Designing a minibinder against Paenibacillus guanylate kinase

The target is guanylate kinase from Paenibacillus: MKKKLYILMAYSGAGKTEIAKHLETKGYNVLQSYTTRQPRYENEYGHMFCTAEEYEEFKSKGEIAAYSLIEGNHYFSTKNQLYNTDIYVCDPDGIVDLKQKTKDIEFITIYIKVDKSTRIKRMQKRGDSVDKILSRITQDGIKFRDKKFDYKVVNYDFDKAVKIIEFIIKTENEEV

The starting binder is a 76-residue miniprotein: MSFEERLEKQVEFFDLLFDYIKGAVKYDGLEKFADKVADLEKELEDVRNGKADLDEFKKEFRKLFKDVLRSNARDQ

Predicted complex (target, then binder):
Amino acid sequence: MKKKLYILMAYSGAGKTEIAKHLETKGYNVLQSYTTRQPRYENEYGHMFCTAEEYEEFKSKGEIAAYSLIEGNHYFSTKNQLYNTDIYVCDPDGIVDLKQKTKDIEFITIYIKVDKSTRIKRMQKRGDSVDKILSRITQDGIKFRDKKFDYKVVNYDFDKAVKIIEFIIKTENEEV
Amino acid sequence: MSFEERLEKQVEFFDLLFDYIKGAVKYDGLEKFADKVADLEKELEDVRNGKADLDEFKKEFRKLFKDVLRSNARDQ
């Protein structure tokens, strides 16, 4: 049987990071992508921070899986990470890269839906400016246009959404 | 684990999923599944009473589960 990797995708403010953190407490390994961006604070969750020289070393070894360049910084996962994790939070464009880089991993995509007004309120509460919120809504619309997913989960209740996602994983793993 | 204990855990698990589906109707327009949900809730009671097969119910529920969760994959 192929190894399975569960891809969580959602618009900004939909809670995908908090869902991933909660799934870690259930024993799932969440991929922490590499970035050459400087950390914003000590022990920042979400990334493994590396230097540009370390990036070039990964690249020269053919280890780069999904890749993007954002504001001059490299963001990427490695092939080794794909084989050693259960969950990967990434954008729809990243899936194309992943499928091209590996043929022995089954990628199962889970889209997490939250209505726009709720997403805006969450971004406001975390201190995002109006301009940043508008930019993220626009970018998300472009990234998700005409995309298909294996599953869609409505996050109207966080505890229920996490349990449904866990059920998807257990069902696809034939554990239930 | 006894059959009765396995059945009880499966029932609790299915009740959670039914509760999610009923709540999601408000946010995603899933009312078209209401009759099938009711049918499967009745079939689960039949399983509890020894009148239906648990493995056959699991197949039918997995089908409904996937249909519900794969419905309207695009954001509105």

All structures and outcomes here are computed predictions, not measurements, and real binding may differ.

The first mutant swaps Y to K at position 20 and A to V at position 24, both in the binder's first helix. Computed binding goes down. Y20 hydrogen bonds to the backbone of target V154 and lies against target Y156 and I164, while A24 only grazes Y156. Losing the ring may be costly, but the mutant cannot be placed reliably on the target, and neither swap is isolated.

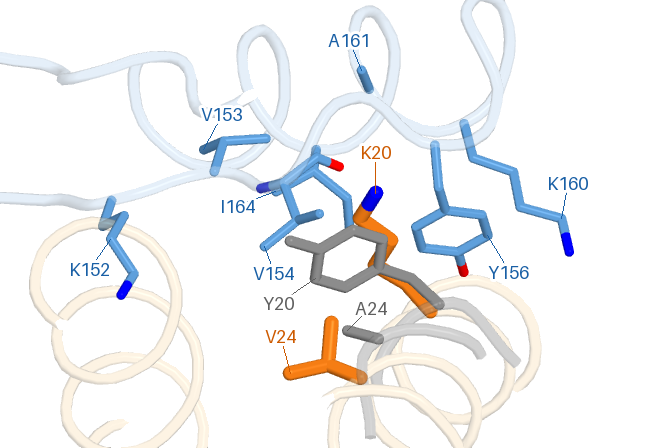
Positions 20 (Y to K) and 24 (A to V), overlaid on the earlier pose near target V154, Y156 and I164, with old side chains gray, new ones orange and target residues blue. Only one of the repeated predictions is pictured each time, with dashes for its possible hydrogen bonds; the description keeps to bonds found in a majority of the models.

Next come F to Q at position 13, Y to V at 20 and F to W at 65. The predicted loss is large, with no dependable pose. In the starting design, F13 and the third helix's F65 both touch target F167, and F65 also meets target I168. Altering three aromatic contacts at once probably disrupts the hydrophobic fit.

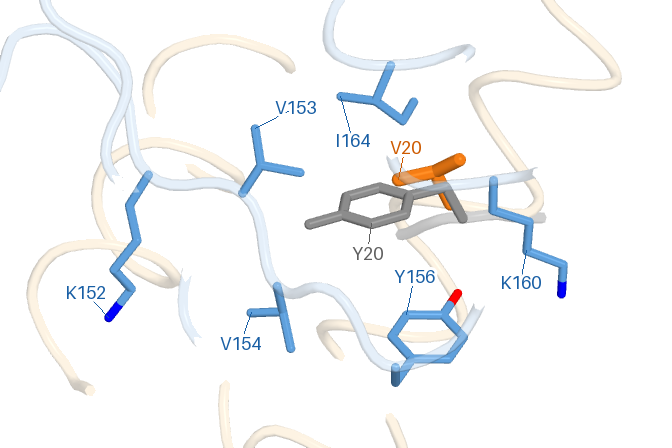
Y to V at position 20, overlaid on the earlier pose beside target V154, Y156 and I164.

Swapping F to Y at position 13 alone leaves computed binding about level. Either ring rests against target F167, so the added hydroxyl seems tolerated. The swap is not kept.

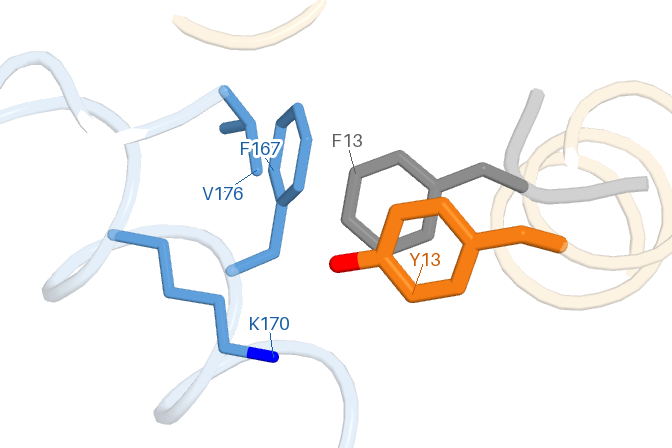
F to Y at position 13, with target F167, K170 and V176.

G to A at position 23, in the first helix, is expected to hurt. The glycine just brushes target Y156. There may be no room for a methyl group, but the mutant's placement is too uncertain to confirm this.

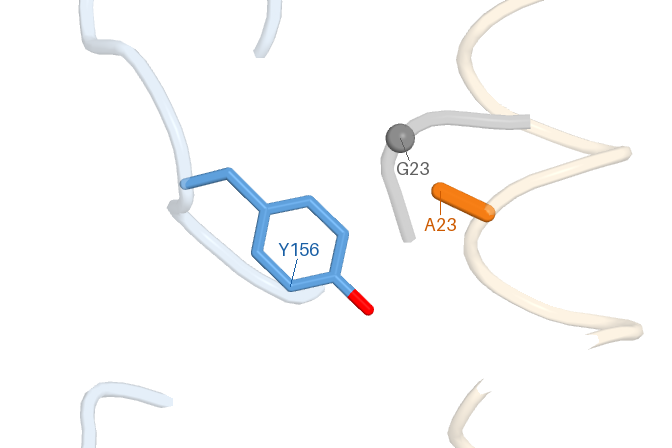
G to A at position 23, beside target Y156.

With L to I at position 17, predicted binding hardly moves. This first-helix residue keeps its contact with target F167 and adds target I164, suggesting that either aliphatic shape suits the patch. The starting design remains the running best.

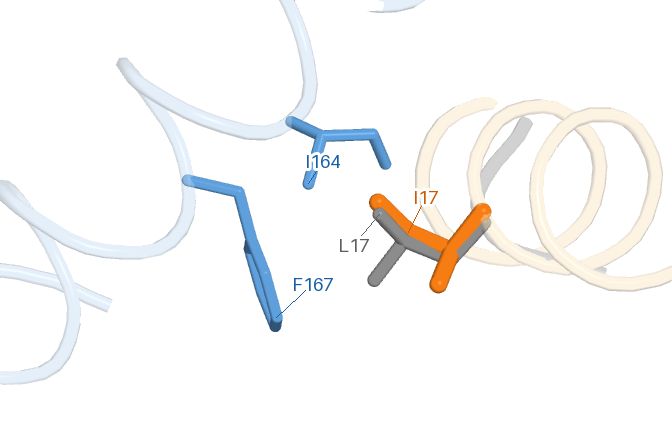
L to I at position 17, with target I164 and F167.

Another mutant pairs Y to V at position 20 with D to I at 75, and is predicted to bind about as well as the running best. The binder shifts, and V20 retains only the contact with target I164. In the third helix, I75 trades a hydrogen bond to target Y111 for wider packing among target Y11, Y111, F144 and F149, plus backbone hydrogen bonds. Gains there may offset losses at position 20. Neither swap is carried forward.

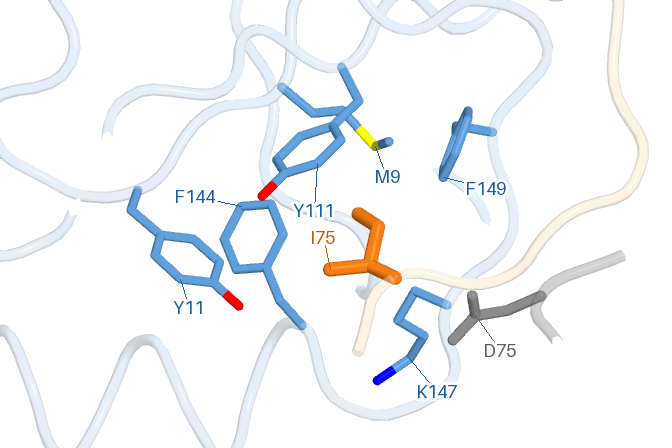
D to I at position 75, with the old binder overlaid on the new pose near target Y11, Y111, F144 and F149.

Three third-helix swaps, R to N at position 62, R to A at 70 and A to K at 73, are predicted to weaken binding greatly. Beforehand, R62 hydrogen bonds to the backbone of target V176, R70 skims target D150, Y151 and E172, and A73 has no stable partner. Removing arginines near acidic residues could matter, but without a trustworthy pose the cause stays open.

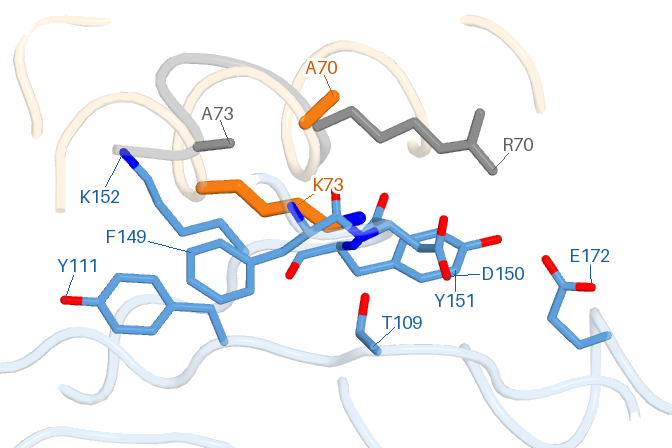
A to K at position 73 and R to A at 70, overlaid on the earlier pose near target D150, Y151 and E172.

The first helix then takes L to H at position 16, Y to W at 20 and Y to F at 27. Computed binding falls sharply, and no clear pose emerges. The original L16 lies against target K163, and both tyrosines against target Y156. A more polar histidine or a bulkier tryptophan might fit poorly, though their effects cannot be separated.

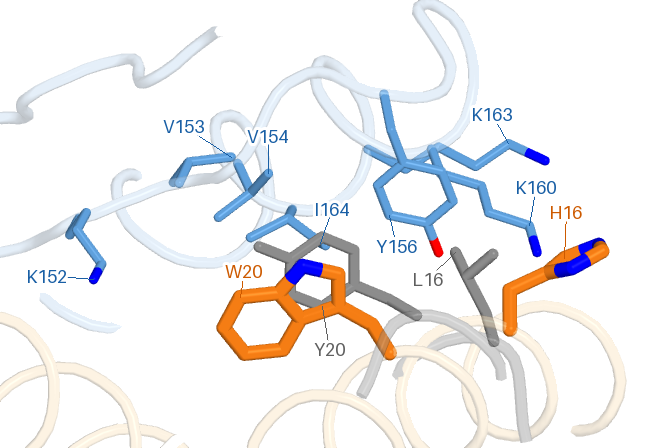
Y to W at position 20 and L to H at 16, with target Y156, K163 and I164.

A mutant with L to M at position 16, L to V at 54 and K to E at 58 is predicted to bind more tightly. Where leucine meets only target K163, flexible methionine also reaches K160 and I164. In the third helix, V54 makes no lasting contact and E58 grazes target F167. The binder repositions, bringing its F14 and R62 onto F167 while its Y20 leaves target Y156. Methionine is a plausible contributor, but is not tested alone. All three swaps enter the running best.

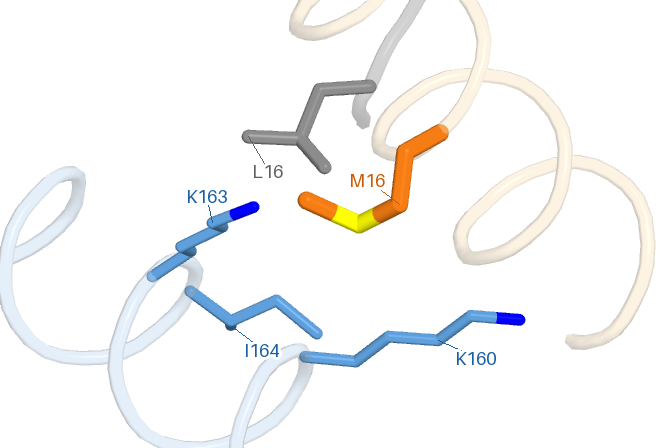
L to M at position 16, with target K160, K163 and I164.

On this background, L to Y at position 17, L to I at 69 and R to Y at 70 give a predicted loss. Position 17 moves from target F167 to I164, and position 69 keeps target Y151 but loses I168. Y70 gives up arginine's hydrogen bond to target Y151 and salt bridge to target E172, a charge pairing that tyrosine cannot supply. Any of these could contribute, and the swaps are dropped.

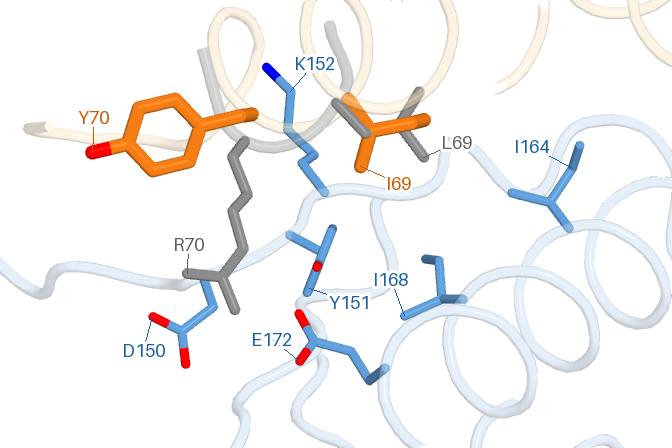
L to I at position 69 and R to Y at 70, with target D150, Y151, I168 and E172.

R to Q at position 62 is expected to help. Like arginine, glutamine lies against target F167 and T171, but it loses the hydrogen bond to T171 and replaces the salt bridge to target E174 with a hydrogen bond. Nearby, binder E58 gains a salt bridge to target K170, and binder F65 moves from target I164 to I168. The shorter, neutral side chain may let its neighbors settle better. Q62 joins the running best.

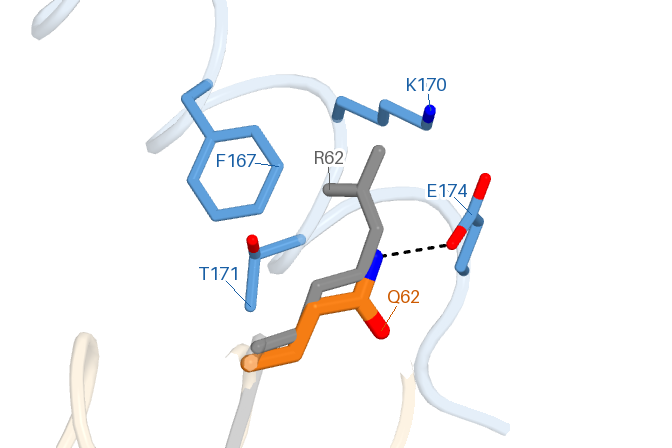
R to Q at position 62, with target F167, K170, T171 and E174.

Swapping F to D at position 14, in the first helix, brings a large predicted loss. The phenylalanine sits against target F167, whereas aspartate finds no consistent partner. The binder shifts, and its M16, L17 and E58 lose contacts too. A small charged group is probably a poor match for this aromatic surface, and F14 stays.

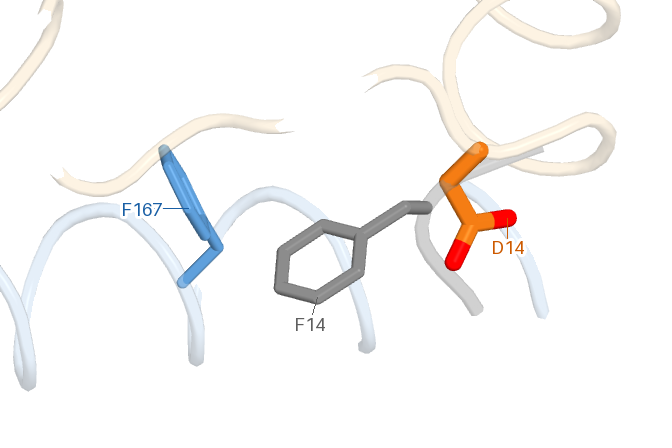
F to D at position 14, beside target F167.

K to R at position 66 and L to M at 69, both in the third helix, are together predicted to strengthen binding greatly. Lysine forms salt bridges with target E172 and E175. Arginine keeps the bridge to E172 and lies along target T171, E172 and E175. M69 retains leucine's contact with target Y151 but not I168, so its contacts show no obvious advantage. Neither swap can take sole credit, and both pass into the running best.

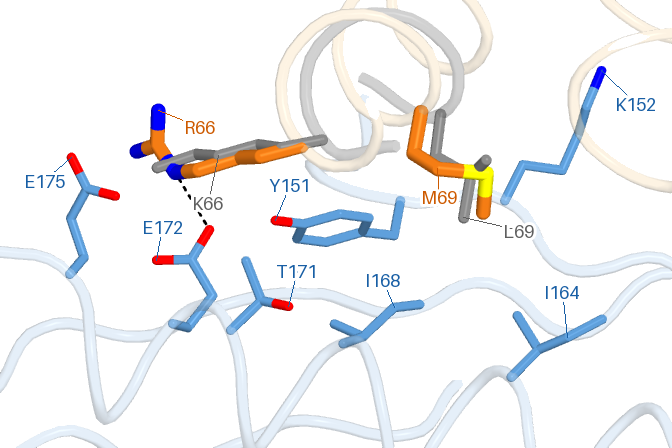
K to R at position 66 and L to M at 69, with target Y151, T171, E172 and E175.

With R to N at position 66, computed binding drops steeply. Asparagine holds none of arginine's contacts, the pose changes, and binder F14 comes off target F167. Reaching the target's glutamates appears to take a long, positively charged side chain. R66 is retained.

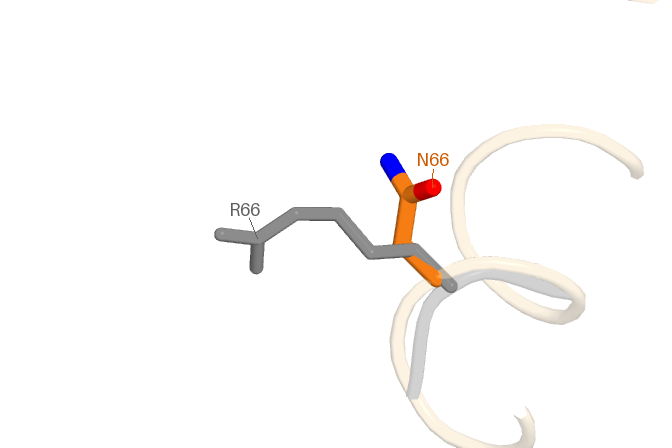
R to N at position 66, with the old binder overlaid on the new pose.

F to Y at position 13 with S to E at 71 makes no clear difference to predicted binding. Tyrosine preserves the contacts with target K163 and F167, and third-helix position 71 has no steady partner in either form. The running best is unchanged.

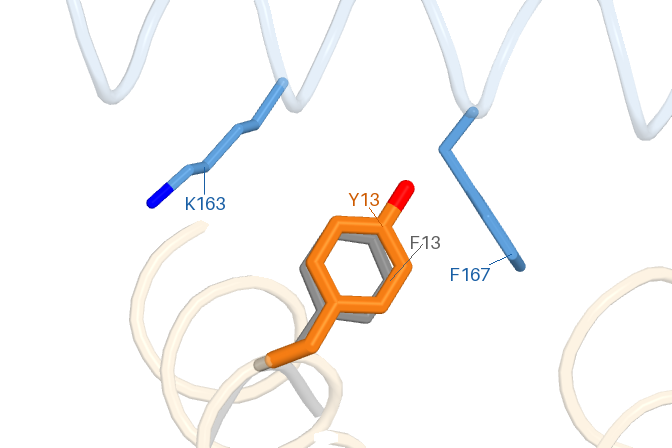
F to Y at position 13, with target K163 and F167.

Combining F to N at position 13, D to S at 28 and R to K at 66 also leaves computed binding about the same. N13 only brushes target K163, loop position 28 stays unengaged, and K66 maintains the salt bridge to target E172. Lysine thus seems adequate, hinting that M69 mattered in the earlier paired gain, although the accompanying swaps leave this uncertain. None of the three is kept.

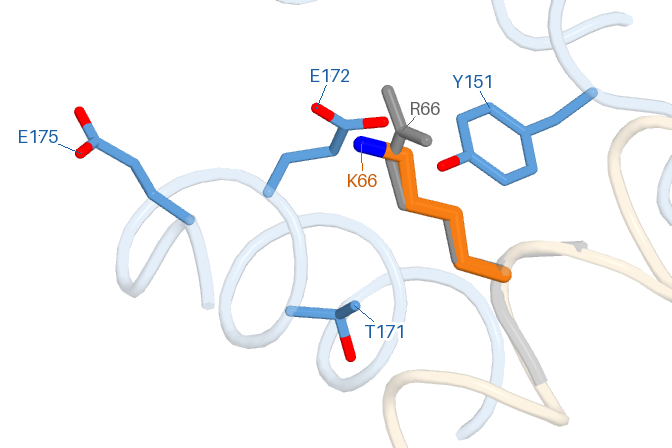
R to K at position 66, with target Y151, T171, E172 and E175.

The best design overall carries M16, V54, E58, Q62, R66 and M69, and is predicted to bind far more tightly than the start: MSFEERLEKQVEFFDMLFDYIKGAVKYDGLEKFADKVADLEKELEDVRNGKADVDEFEKEFQKLFRDVMRSNARDQ

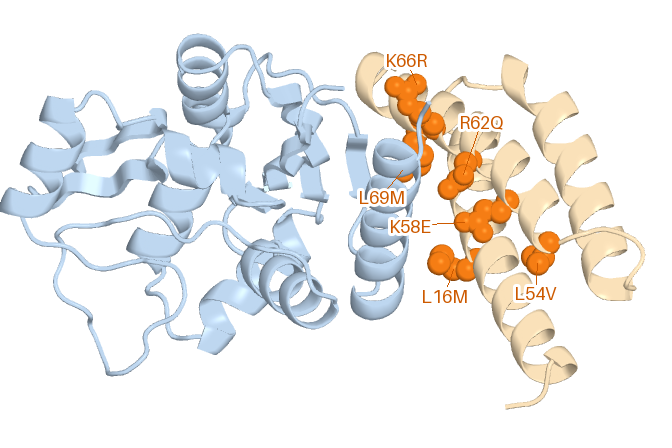
The whole final complex, with the target pale blue, the binder pale orange and side chains that differ from the start as orange spheres.

The predictions favor a binder that covers target I164, F167 and I168 with hydrophobic side chains from two helices. Binder F14 has the clearest individual support, alongside M16, L17, F61 and F65. Position 13 is more forgiving, and isoleucine is tolerated at 17 in the starting design. Y20 adds a hydrogen bond to the backbone of target V154, while M69 rests on target Y151.

Around that patch, the predictions favor glutamine over arginine at binder position 62 and a long positive residue, arginine or lysine, at 66 facing target E172. The best design also pairs its R70 with target D150 and E172, and its E58 with target K170. The swaps to avoid are aspartate at 14, asparagine at 66 and, at least in the starting design, alanine at 23. Replacing Y20 or R70 also calls for caution, though that evidence comes only from combined swaps.